The target is a carrier domain-containing protein from Flavobacteriales.

Target sequence: MKIEHFCELLQQELNEKTTITPDTHFKELESYGSLSAVLVMQLVENRFDVSLNPRSFRSINTIDDLVGAIGKEKFD

Starting antibody Fv, numbered sequentially along each chain: VH: EVQLVQSGAEVKKPGASVKVSCKASGYTETVYIFHWVRQAPGQGLEWIGGHVAVLDFTKYRRKFQGRVTMTADTSTSTVYMELSSLRSEDTAVYYCTRDKISYGYGVFEYWGQGTLVTVSS VL: DVQVTQSPSSLSASVGDRVTITCRSSQSTYTLYGKSLLSWYLHKPGKAPQLLIYGASNRASGVPDRFSGSGSGTDFTLTISSLQPEDFATYYCLQTTPSLNTFGQGTKVEIK

Every structure and change in binding described here is a computed prediction, not a measurement.

With heavy D56E and heavy F57N, is the antibody predicted to hold the target more firmly than the starting design does? In CDR-H2, D56 only grazes target R58, while F57 rests against the target's Y32, G33 and S34.

Result: No, it is predicted to bind about as firmly, so the start remains the running best. E56 forms a salt bridge with R58, and N57 hydrogen-bonds to the backbone of G33 and S34. However, heavy G50 and V52 lose their contacts with S34, and heavy K59 loses its hydrogen bond to target Y32. The gains and losses may cancel.

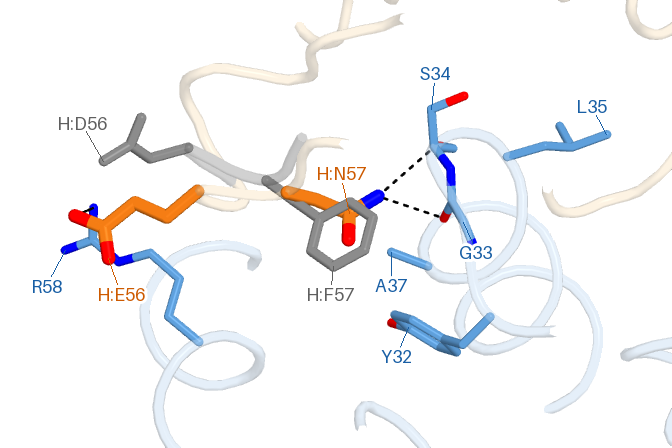
Heavy D56E and F57N near target Y32, G33, S34 and R58, with old side chains in gray, new ones in orange and target residues in blue. The close-ups each come from a single predicted structure, whose polar contacts are dashed; the text follows the consensus of the predictions, so the two can differ.

How does light Y30P alter the interaction? This CDR-L1 tyrosine hydrogen-bonds to the backbone of target E13 and lies against target N15.

Result: The predicted interaction is greatly diminished, and no reliable binding pose emerges. Proline lacks tyrosine's reach and hydrogen-bond donors, and it may also distort the loop.

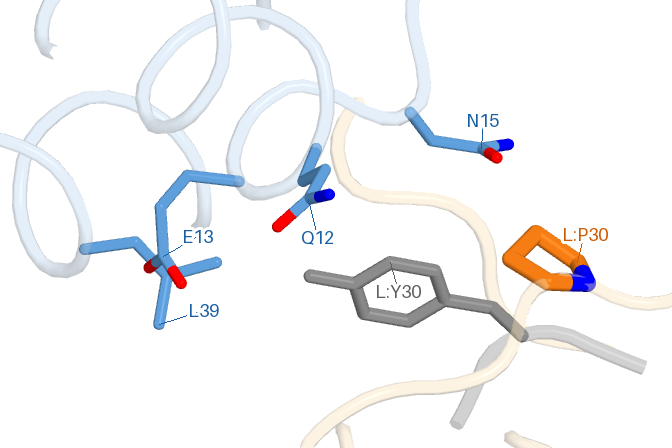
Light Y30P beside target Q12, E13, N15 and L39.

Is heavy V52S an improvement or a regression? The CDR-H2 valine sits against target S34.

Result: A large regression in predicted binding. The complex cannot be modelled with confidence, but a small, polar serine plausibly leaves empty some space that valine fills.

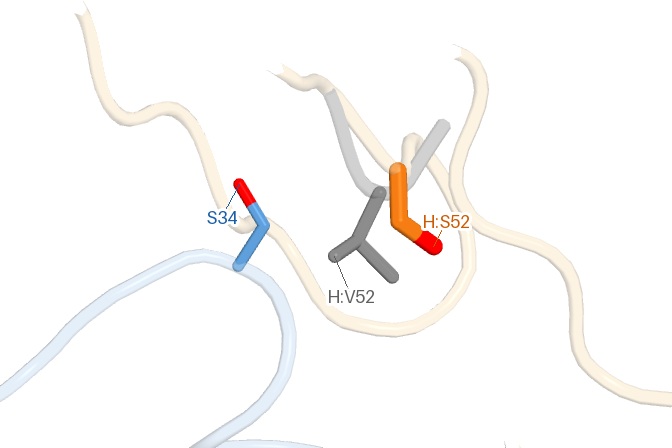
Heavy V52S near target S34, laid onto the earlier design's pose.

Does heavy K59M improve computed binding? This CDR-H2 lysine hydrogen-bonds to the target backbone at E30 and Y32 and touches G33.

Result: No, it is a severe predicted regression, with no dependable pose. Methionine is similarly long but lacks the charged amino group, which probably anchors the backbone carbonyls of this target loop.

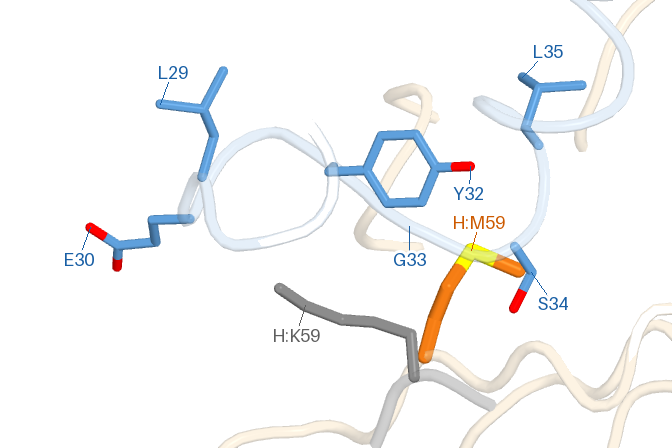
Heavy K59M overlaid on the earlier design's pose, near target E30, Y32 and G33.

Is the target expected to be held more firmly with heavy V54L? In CDR-H2, the valine contacts target P54 and makes a backbone hydrogen bond to target R58.

Result: No, the modelled grip is about the same. Leucine keeps the hydrogen bond but loses the P54 contact, suggesting that this bit of packing is dispensable.

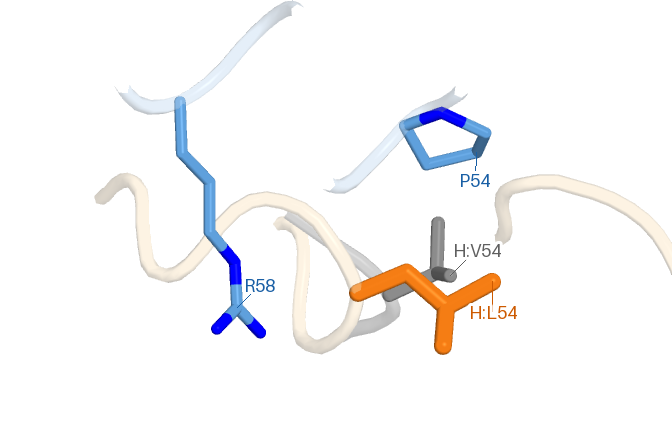
Heavy V54L with target P54 and R58.

What does heavy V54I do to the interaction? Here isoleucine replaces that same valine beside target P54 and R58.

Result: It leaves predicted binding essentially unaltered. Isoleucine, branched like valine, keeps the P54 contact, but the R58 hydrogen bond disappears, as does the contact between heavy I33 and target V38. The position seems to tolerate several aliphatic shapes.

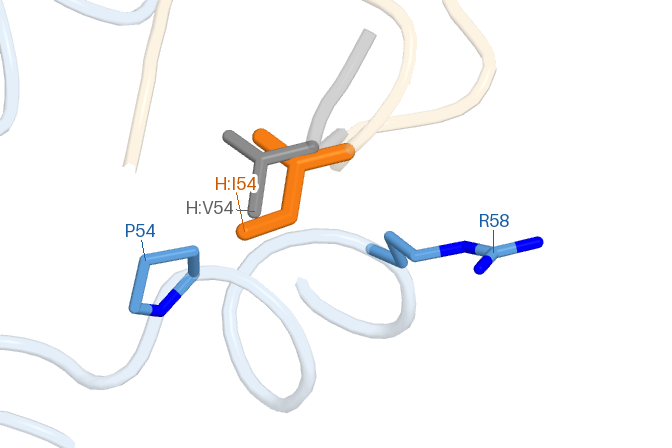
Heavy V54I with target P54 and R58.

Is light S99D a step forward or back? The CDR-L3 serine lies against target S31.

Result: A step back in predicted binding. Aspartate still touches S31, and heavy V31 gains a contact with target M41, so the contacts do not explain the loss. Repulsion from nearby target E30 is one possibility.

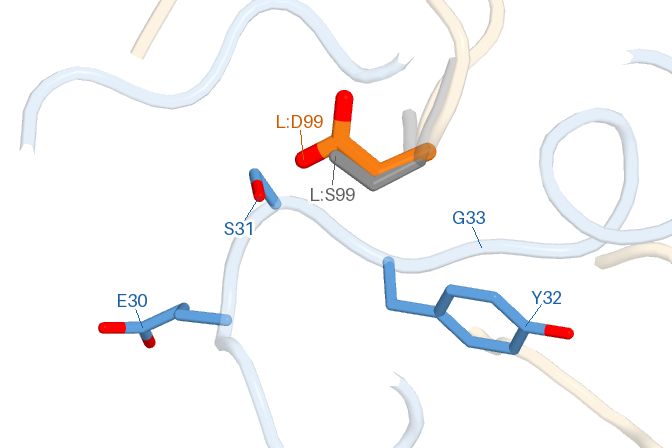
Light S99D beside the target loop from E30 to G33.

Is heavy Y105T predicted to make a better binder? This CDR-H3 tyrosine covers L35, V38 and L39 on a target helix and hydrogen-bonds to its Q42.

Result: No, computed binding is neither better nor worse. Threonine merely brushes L35, while heavy V54 picks up target R55 and light P98 loses target L14. The tyrosine apparently contributes less than its broad footprint suggests.

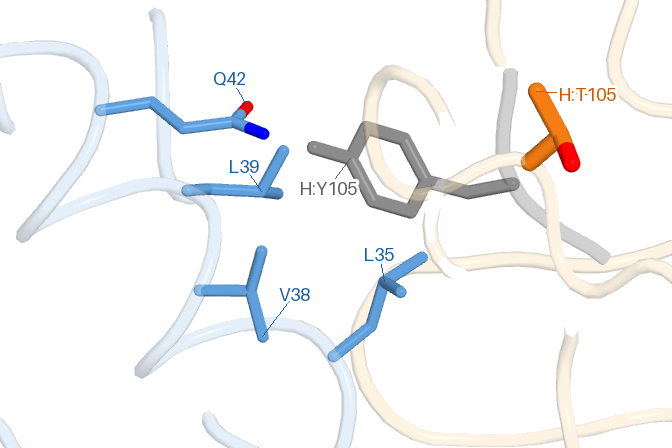
Heavy Y105T with target L35, V38, L39 and Q42.

Does light P98G tighten the modelled hold on the target? The CDR-L3 proline nestles among target L14, N15 and L39, and its backbone hydrogen-bonds to that of target L35.

Result: No, the predicted hold is far weaker, and the pose becomes uncertain. Glycine removes the ring and frees the backbone, probably costing both nonpolar packing and loop shape.

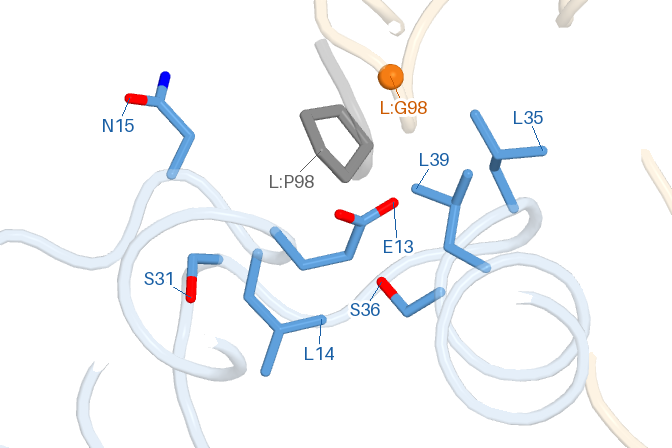
Light P98G among target L14, N15, L35 and L39.

How do heavy V52A and light Q27M together change the interaction? The valine contacts target S34, while the CDR-L1 glutamine only skims target K17.

Result: The predicted interaction is sharply diminished, with no trustworthy pose. Neither mutation is tested alone, but the similar outcome with heavy V52S makes the lost valine the likelier cause.

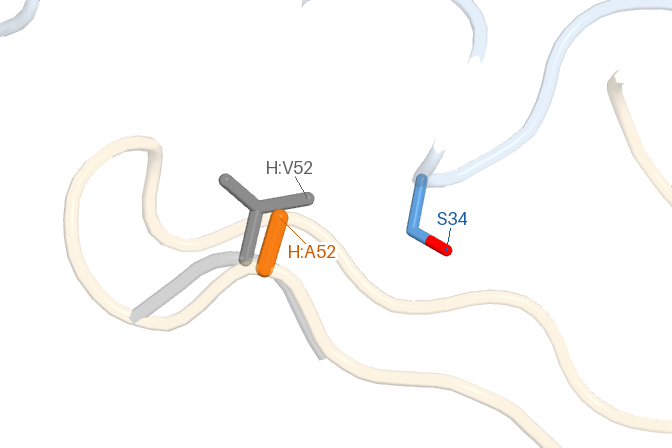
Heavy V52A next to target S34.

Is heavy G106A an improvement or a regression over the running best? This CDR-H3 glycine makes no consistent contact with the target.

Result: A predicted improvement, and G106A is carried forward. The new methyl group meets target L35, although heavy Y105 lets go of target L35 and V38, and heavy I33 also loses V38. Alanine may fill a small hydrophobic gap, steady the loop, or both.

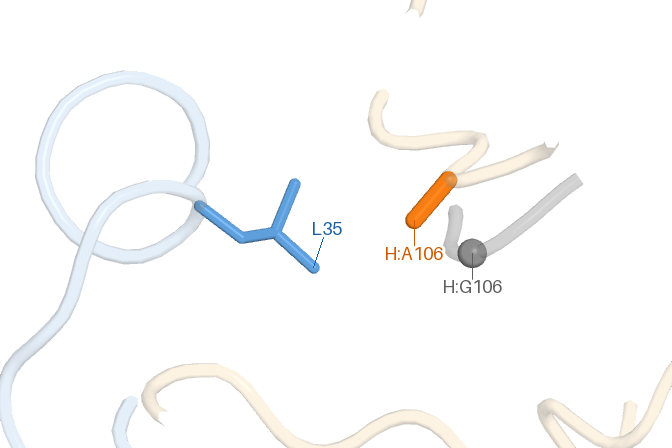
Heavy G106A next to target L35.

Does adding heavy F34D improve computed binding? The CDR-H1 phenylalanine has no lasting contact with the target.

Result: No, predicted binding is about level, and the mutation is not kept. Aspartate does not engage the target either, which may be why so drastic a chemical change matters little here.

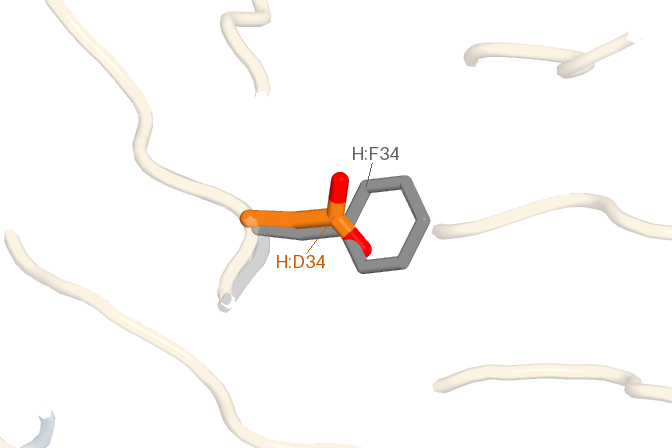
Heavy F34D, with no target residue close enough to draw.

Is heavy D99N expected to leave the target more firmly bound? This CDR-H3 aspartate makes no regular contact with it.

Result: Yes, binding is predicted to be firmer, and D99N joins G106A in the running best. Asparagine also stays off the target, but heavy V31 now reaches target V38, and heavy I101 reaches target L35. Removing the charge may let the neighboring loops settle against the helix.

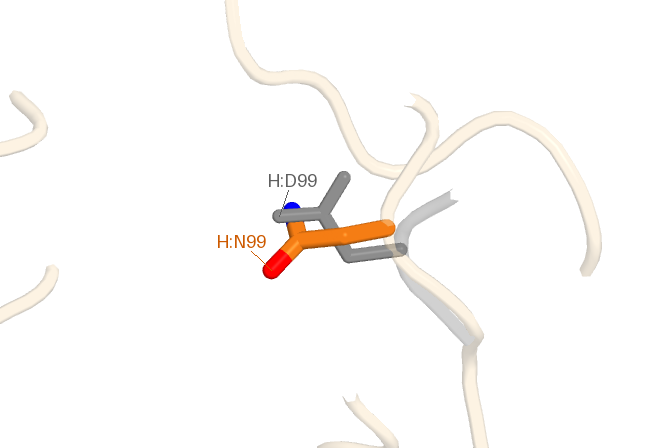
Heavy D99N, with no target residue within drawing range.

What effect does heavy G50I have on the interaction? The backbone of this CDR-H2 glycine hydrogen-bonds to target S34.

Result: The computed interaction is much weaker, and the antibody can no longer be placed reliably. A bulky, branched side chain probably crowds a spot where the target must come close.

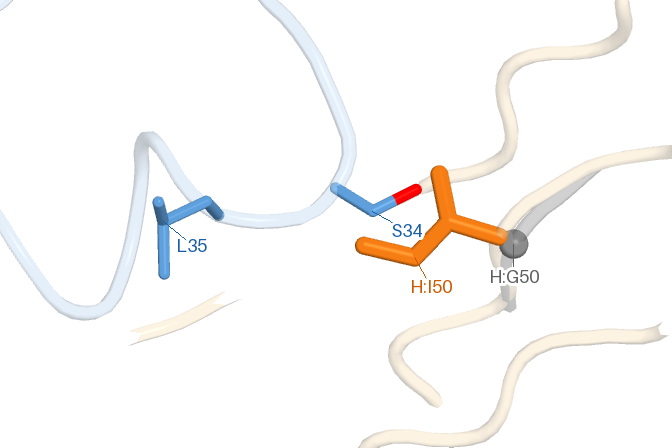
Heavy G50I near target S34 and L35, superimposed on the earlier design's pose.

Is light Y30N a gain or a loss for modelled binding? The tyrosine still touches target N15 and hydrogen-bonds to the backbone of target E13.

Result: A large predicted loss. Asparagine keeps the N15 contact but not the hydrogen bond. Together with Y30P, this suggests that the position needs tyrosine's reach, and that polarity alone is not enough.

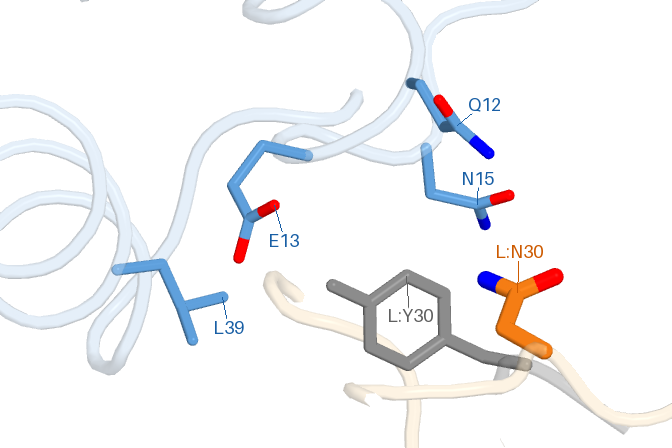
Light Y30N beside target Q12, E13, N15 and L39.

Do heavy Y32N and heavy F34D together improve computed binding? Neither CDR-H1 aromatic residue is in sustained contact with the target.

Result: Yes, predicted binding improves, and both mutations enter the running best. Neither new residue engages the target, so direct contacts offer no explanation, though the loop may shift. F34D alone is neutral before D99N is added, so the gain could come from Y32N or from the combination.

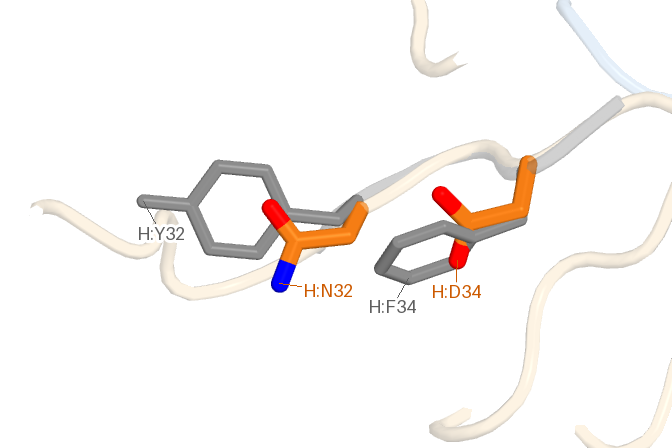
Heavy Y32N and F34D, with no target residue near enough to show.

Is the target predicted to be held more firmly with heavy I33Q and light L32R? The CDR-H1 isoleucine sits against target S34, L35 and V38, and the CDR-L1 leucine touches target L39.

Result: No, it is predicted to be bound less firmly. Arginine keeps the L39 contact and adds a salt bridge to target E13 and a hydrogen bond to target Q42, while light Y33 gains a hydrogen bond to target N46. Glutamine retains only L35. Lost hydrophobic packing may outweigh the new polar bonds, though the two mutations' effects cannot be separated.

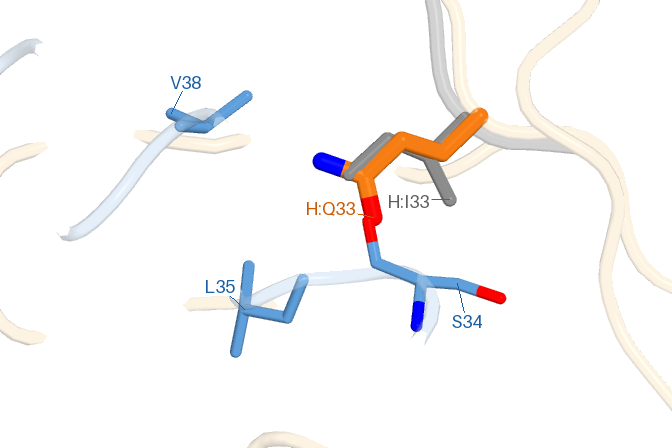
Heavy I33Q with target S34, L35 and V38.

The best design overall carries heavy Y32N, F34D, D99N and G106A. Its interface is modelled with confidence, and it is predicted to bind far better than the start.

Final sequence: VH: EVQLVQSGAEVKKPGASVKVSCKASGYTETVNIDHWVRQAPGQGLEWIGGHVAVLDFTKYRRKFQGRVTMTADTSTSTVYMELSSLRSEDTAVYYCTRNKISYGYAVFEYWGQGTLVTVSS VL: DVQVTQSPSSLSASVGDRVTITCRSSQSTYTLYGKSLLSWYLHKPGKAPQLLIYGASNRASGVPDRFSGSGSGTDFTLTISSLQPEDFATYYCLQTTPSLNTFGQGTKVEIK

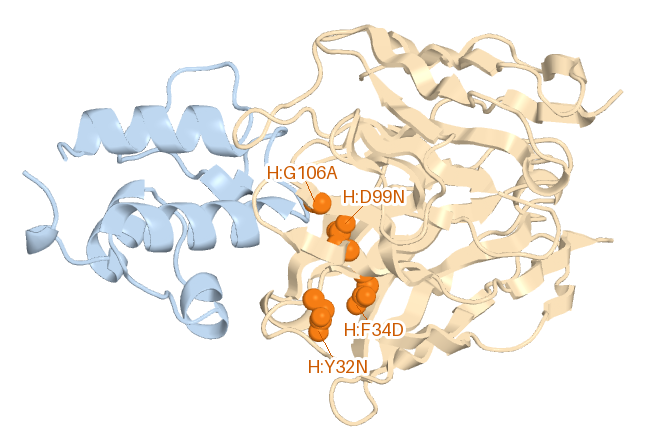
The whole final complex, with the target in pale blue, the antibody in pale orange and side chains that differ from the start as orange spheres.

Along the target loop from E30 to S34, the predictions favor a close fit with well-placed hydrogen bonds. That means glycine at heavy 50 to leave room, valine at heavy 52 against S34, and lysine at heavy 59 to bond with the loop's backbone. Around target E13, L14 and N15, they favor a long, hydrogen-bonding tyrosine at light 30 and a rigid proline at light 98.

The target's helical face of L35, V38 and L39 appears to suit nonpolar partners, supplied by heavy V31, I33, I101 and A106 and light L32 and P98. Residues that make no contact can matter too: the predictions prefer neutral asparagine at heavy 99, and heavy N32 paired with D34. There is more freedom at heavy 54, which accepts valine, leucine or isoleucine, and at heavy 105, which tolerates threonine.

To preserve predicted binding, avoid adding bulk at heavy 50, shrinking heavy 52, removing the amino group at heavy 59, losing the tyrosine at light 30 or the proline at light 98, or placing an acid at light 99. Be wary, too, of trading hydrophobic contacts for polar ones, since neither variant that gains a salt bridge is predicted to bind better.